# Tuning a minibinder against a bacterial SRPBCC protein

The target is a bacterial SRPBCC domain-containing protein. The site is mostly a surface of strands, with a hydrophobic center bordered by charged side chains and loops.

Target sequence: MDSSRQAMAVELERMIKAPASRIWAIISSEDGMRSWLGPRTFEAQPGGRVLFDVTHDGTRWLMFGNVLELTPLQRICFSWQEFDTGTLIAWPEPTVISISLAEQETGCMVRLSHTGFEKLPDAARELEGYVTGWTSRDVLAGLAALAEQS

Starting minibinder, 91 residues: QPPRQYMYLTKSQLKSFLGMLLEILDEFEEDEDEDAEVIVATAKKVEDDPGRYEVSAERVPRSSVKKVSLVFEPVESDDIDEFEFVLALNN

Backbone model:
């Protein structure tokens, strides 16, 4: 995988045909986030707890972190650190997921970035896994489906 | 005897890790299933690296776990030197 040492990130974007306020209501609330990304815990306030609990191929993965920024109608950021319940080892450093909104005349441009992989052991492998994971789930299309519902 | 694997976490990362363990522990139903395994974690301050904790985890039978009381005070606390934690995970 050819990646820049400064650009180890997953970057997604999508124009969603909904106002920023409706998208924000989804991504800035526990119920909205549960409907979209399915966290186990998402305390939507600065410093709030973030926990995802995913079982894949018989292995339970726990992703944990905290909300780092919550700027109404503009941006939410939270940290993301894996704990492998099979090996009982967590990543030694967190990554960061950032979701930003830019309202436009016909909708809202939504950008998702996942950064910080360069600090991990085997950073390229971890990045590749998340490129695949975010892309195969088409997560911004899922957000659009929720936000564009009447 | 395989060697223990260690994580090295800052105080902030450790607090988040403990929050995860406590959240998962809440799904552990009562002591009805003594054959279930739980995860026990130990955290110890690193002497030569202020602000980092050496953390390890292991699976043990539920029946081997002693009650552990932990008071975590993130504000003004230098007192997190050495703690044991109980994590309850289903399989």
């Amino acid at each position: 995988m050819d990646s820049s040492r400064q650009a180890m990130a997953v970057e997604l974007e999508r124009m969603i045909k909904a106002p920023a306020s409706r998208i924000w209501a989804i991504i800035s609330s526990e119920d909205g986030m549960r409907s979209w990304l399915g966290p186990r815990t998402f305390e939507a306030q600065p410093g709030g707890r973030v926990l995802f609990d995913v079982t894949h191929d018989g292995t339970r993965w726990l992703m944990f972190g905290n909300v780092l920024e919550l700027t109404p109608l503009q941006r939410i950021c939270f940290s993301w650190q894996e704990f492998d319940t099979g090996t009982l080892i967590a990543w030694p450093e967190p990554t960061v997921i950032s979701i930003s909104l830019a309202e436009q005349e016909t909708g809202c441009m939504v950008r998702l970035s996942h950064t910080g992989f360069e600090k991990l052991p085997d950073a390229a492998r971890e990045l590749e896994g998340y490129v695949t994971g975010w892309t195969s789930r088409d997560v911004l299309a899922g957000l659009a489906a929720l936000a564009e519902q009447s | 005897q395989p060697p223990r694997q260690y994580m090295y976490l800052t105080k902030s990362q450790l607090k988040s890790f403990l929050g995860m363990l406590l959240e998962i522990l809440d799904e552990f139903e009562e002591d009805e299933d003594e054959d279930a395994e739980v995860i026990v974690a130990t955290a110890k301050k690193v002497e030569d690296d202020p602000g980092r904790y050496e953390v390890s985890a292991e699976r043990v039978p539920r029946s081997s776990v002693k009650k552990v009381s932990l008071v975590f005070e993130p504000v003004e606390s230098d007192d997190i030197d050495e703690f044991e934690f109980v994590l309850a995970l289903n399989n």

The structures here are modeled, so every effect on binding is a prediction rather than a measurement. Each mutant is built on the running best and compared with it.

## M20D

Binder M20, in the first helix, rests against target L51, L62, F64 and F83. What happens with aspartate in its place?

Result: Computed binding is about level, and the starting design stays. The binder shifts, and D20 keeps only L51 of those four while forming a salt bridge with target R49. That bridge and a new backbone hydrogen bond from binder Y8 to target P92 may offset the lost packing.

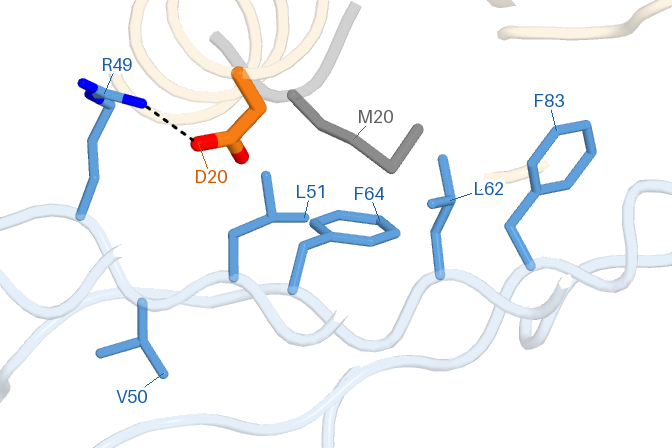
M20D near target R49, L51, L62, F64 and F83, with the old side chain gray, the new one orange and target residues blue. Each close-up shows one of several predicted models, with close polar atoms joined by dashes; the description keeps to bonds found in a majority of the models.

## L9Q/E58K

Binder L9, in the first strand, grazes target Q81, while binder E58, in the third, grazes target L88. How do glutamine and lysine fare?

Result: Predicted binding is weaker. Both new side chains remain marginal contacts. Binder Q13 picks up target P94, but binder Q5 loses target I89. Neither substitution can be blamed alone.

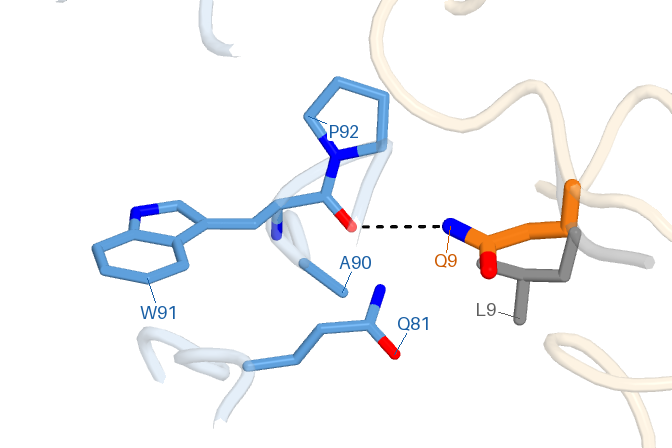
L9Q beside target Q81, A90, W91 and P92.

## F17V/E27T

On the binder's helix, F17 lies against target F64 and F83, and E27 forms salt bridges with target R40 and R60. What if both get shorter?

Result: Computed binding goes down sharply, and the binder cannot be placed reliably. Losing aromatic packing, losing charge pairing or putting two beta-branched residues in a helix could each contribute.

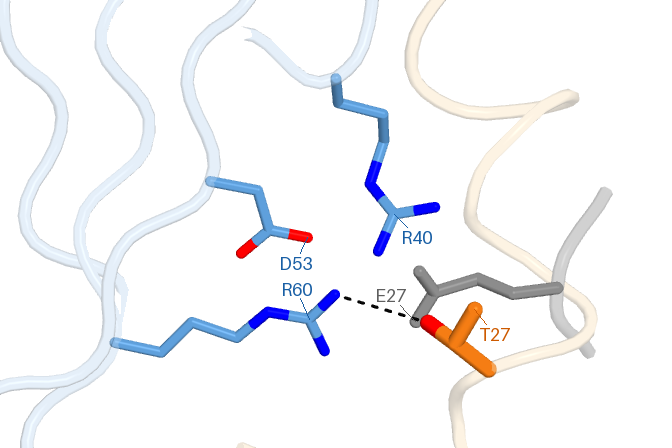
E27T with target R40, D53 and R60.

## Q13K

Binder Q13, also on the helix, brushes target F64, Q81 and the loop from P92 to P94. What does lysine do here?

Result: The calculation strongly disfavors it, and no dependable binding pose emerges. A charge may be costly so near target F64, though the light original contacts do not explain so large an effect.

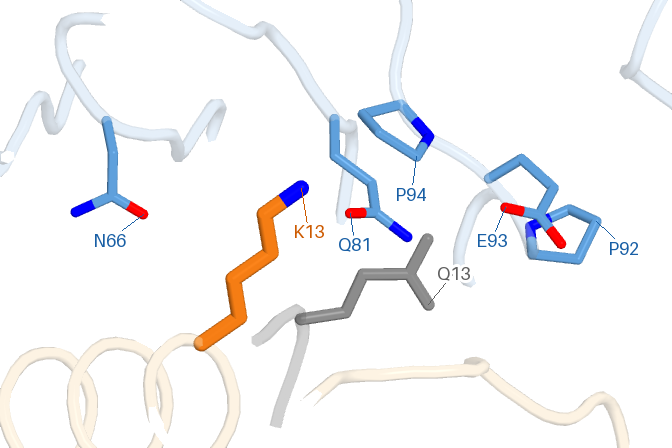
Q13K with target N66, Q81, P92, E93 and P94.

## Q5L

Binder Q5, in the first strand, leans on target I89. Does leucine suit that neighbor?

Result: Computed binding goes down. L5 only skims target L88, I89 and A90, and the binder moves, taking its F17 and M20 off target F83. The cost may therefore arise at the hydrophobic center.

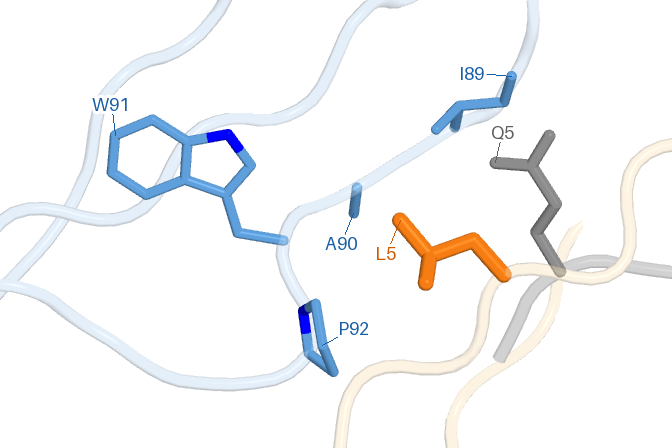
Q5L near target I89, A90, W91 and P92, with the old binder laid onto the new pose.

## L9F/Q13T

Binder L9 and Q13 both make only glancing contacts around target Q81. How does a phenylalanine and threonine pair compare?

Result: Predicted binding is stronger, making this the running best. F9 settles against target A90 and T13 against target F64. Firmer packing probably helps, although the credit cannot be divided between them.

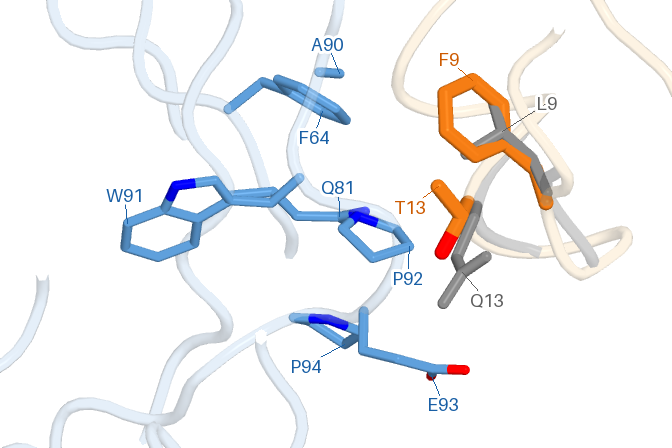
L9F/Q13T among target F64, Q81 and A90 through P94.

## E37L

Binder E37, in the second strand, has no lasting contact with the target. Does a leucine there matter?

Result: Computed binding is essentially unchanged, so E37 stays. L37 makes no lasting contact either, and the gains and losses elsewhere seem to cancel.

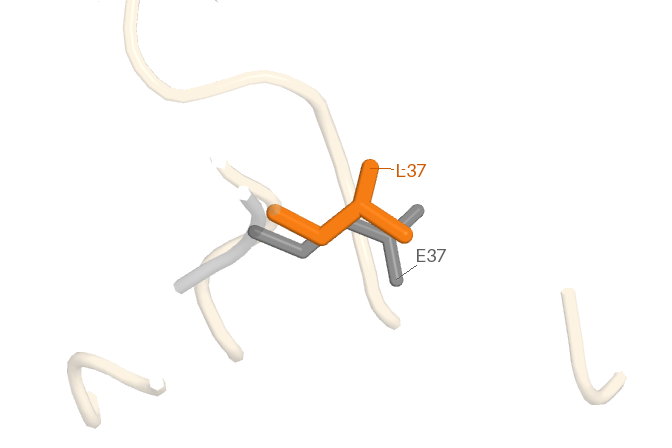
E37L, with no target residue close enough to draw.

## I24L

In the running best, helix residue I24 touches target R60 and L62. What changes with its isomer, leucine?

Result: Computed binding goes up, and I24L is carried forward. L24 keeps target L62 and trades R60 for R40 and L51. Its shape may fit this patch better, and leucine generally suits helices more than isoleucine does.

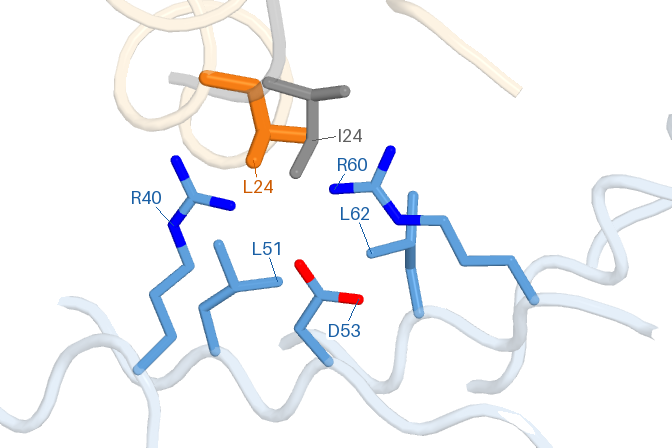
I24L with target R40, L51, D53, R60 and L62.

## M20D on L9F/Q13T/I24L

Binder M20 still spans target L51, L62, F64 and F83. How does aspartate fare in this background?

Result: Predicted binding is much weaker. D20 again pairs with target R49 in a shifted pose, but now binder M7 loses target I89, F9 loses target A90, and T13 loses a hydrogen bond to target Q81. The improved interface apparently has more to lose from that shift.

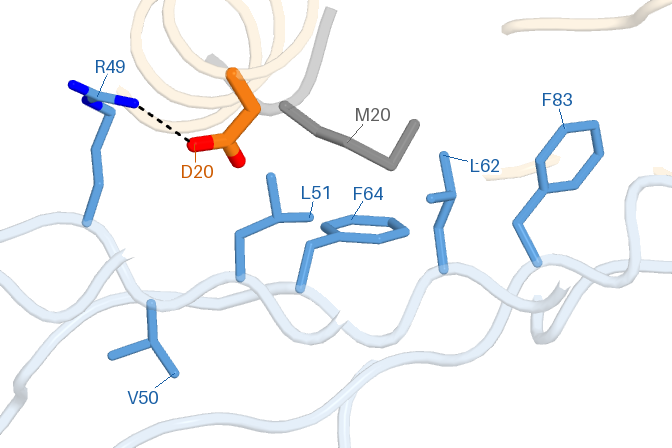
M20D with target R49, L51, L62, F64 and F83.

## Y6T

Binder Y6, in the first strand, only just reaches target I89. What follows from swapping it for threonine?

Result: The calculation has no clear preference, and Y6 stays. T6 has no persistent target contact, and binder M7 loses target F83. The tyrosine ring seems to add little to predicted binding.

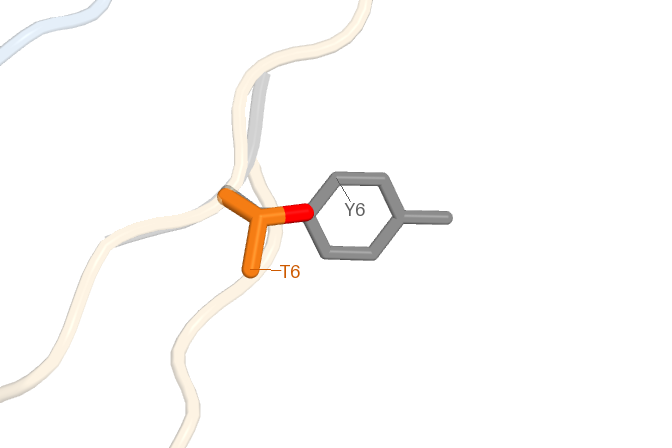
Y6T, with no target residue near enough to show.

## D31S

Binder D31 sits in a loop without a regular partner on the target. What does serine change?

Result: D31S is favored by the calculation and joins the running best. S31 has no regular partner either, and binder E23 loses its packing with target L51. The contacts do not explain the gain.

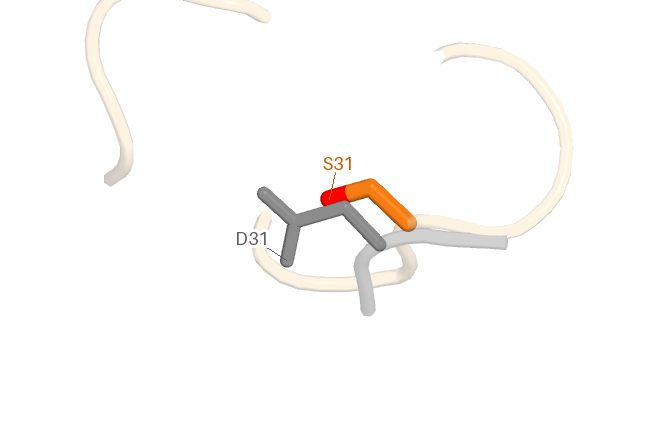
D31S, with no target residue within drawing range.

## Y8F

Binder Y8, in the first strand, lightly touches target P92. What if it loses its hydroxyl?

Result: Computed binding goes down. F8 touches P92 just as lightly, while binder Q5, M7 and L24 lose target L88, F83 and R40, respectively. Despite new contacts at binder E23, these indirect losses may account for the drop.

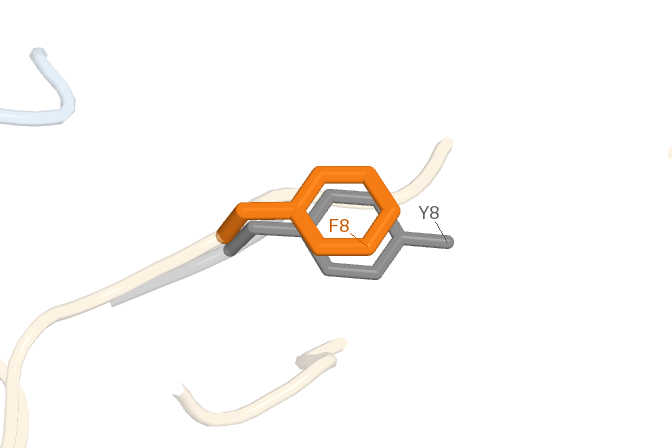
Y8F, shown without target residues.

## M20D on L9F/Q13T/I24L/D31S

With S31 in place, binder M20 retains its hydrophobic partners, target L51, L62, F64 and F83. What does aspartate do now?

Result: It is heavily disfavored by the calculation. The shift and the salt bridge to target R49 recur, as do the losses at binder M7, F9 and T13. The charge pair seems unable to repay them.

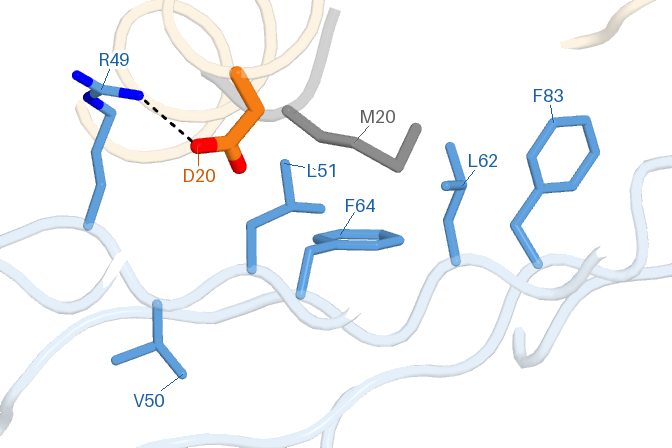
M20D beside target R49, L51, L62, F64 and F83.

## G19S

Binder G19, in the helix, makes faint contact with target R49. How is a small polar side chain received?

Result: Predicted binding weakens. S19 still hardly meets R49, while binder T13 and L24 lose packing with target Q81 and L51, respectively. Serine may subtly disturb how the helix sits.

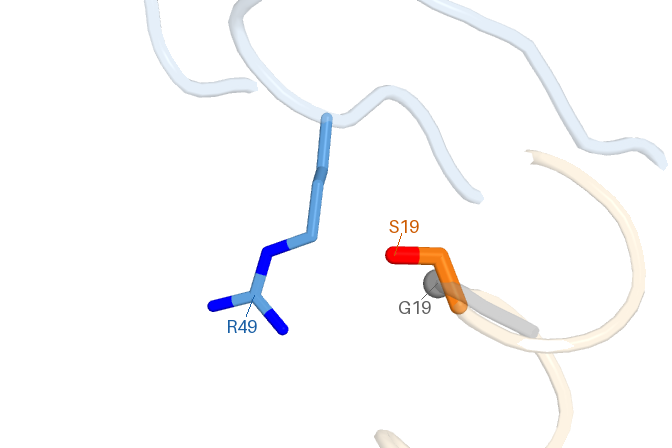
G19S next to target R49.

## M20F

Binder M20 nestles among target L51, L62, F64 and F83. How does an aromatic ring compare?

Result: Computed binding falls steeply. The binder repositions, F20 retains only L51, and the first strand loses contacts with target L88, I89 and A90. Hydrophobicity alone appears insufficient: flexible methionine probably fits where a rigid ring cannot.

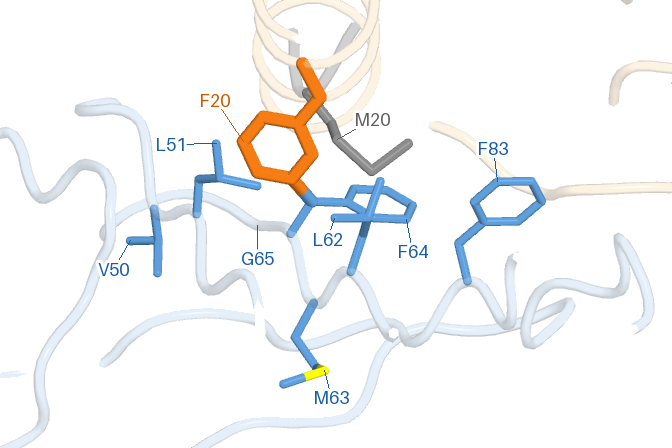
M20F among target L51, L62, F64, F83 and their neighbors.

## S16V

Binder S16, on the helix, sits against target F64 and hydrogen bonds to target N66. What happens with valine?

Result: The calculation disfavors this mutant. V16 contacts target F64 and G65 but cannot make the side-chain bond to N66, and binder T13 loses its hold on target Q81. Those polar contacts likely outweigh the added packing.

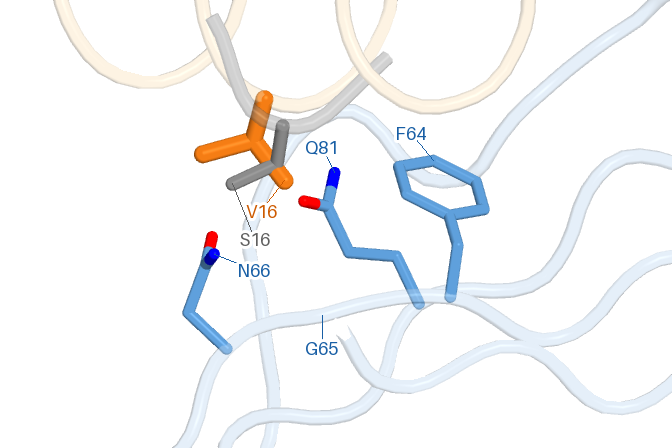
S16V with target F64, G65, N66 and Q81.

## The final design and what the target wants

The overall best is L9F/Q13T/I24L/D31S, with a confidently modeled interface and much stronger predicted binding than the start.

Final sequence: QPPRQYMYFTKSTLKSFLGMLLELLDEFEESEDEDAEVIVATAKKVEDDPGRYEVSAERVPRSSVKKVSLVFEPVESDDIDEFEFVLALNN

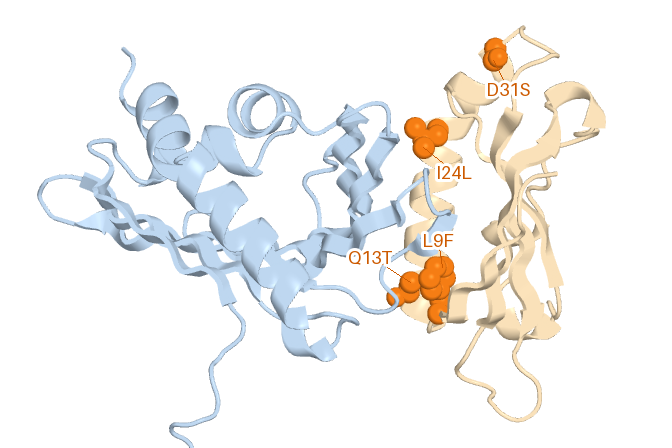
The final complex, with the target pale blue, the binder pale orange and the side chains of L9F/Q13T/I24L/D31S as orange spheres.

The predictions favor a helix that covers target L51, L62, F64 and F83 with well-fitted hydrophobic side chains: aromatic F17, flexible M20 and L24. Small hydroxyl-bearing residues, binder T13 and S16, hydrogen bond to target Q81 and N66. Farther along, acidic binder E23 pairs with target R49, and binder E27 with target R40 and R60. Beside the helix, binder Q5, M7 and F9 cover target L88 through A90. Some of these roles rest on modeled contacts or paired substitutions alone, while serine at binder position 31 is favored without a steady contact.

In the improved binder, the predictions argue against aspartate or phenylalanine at position 20, and against Y8F, S16V and G19S. In the starting binder, they disfavor Q13K and F17V/E27T strongly, and Q5L and L9Q/E58K as well. They generally favor keeping the helix and first strand seated together, since no mutant that shifts the pose improves computed binding.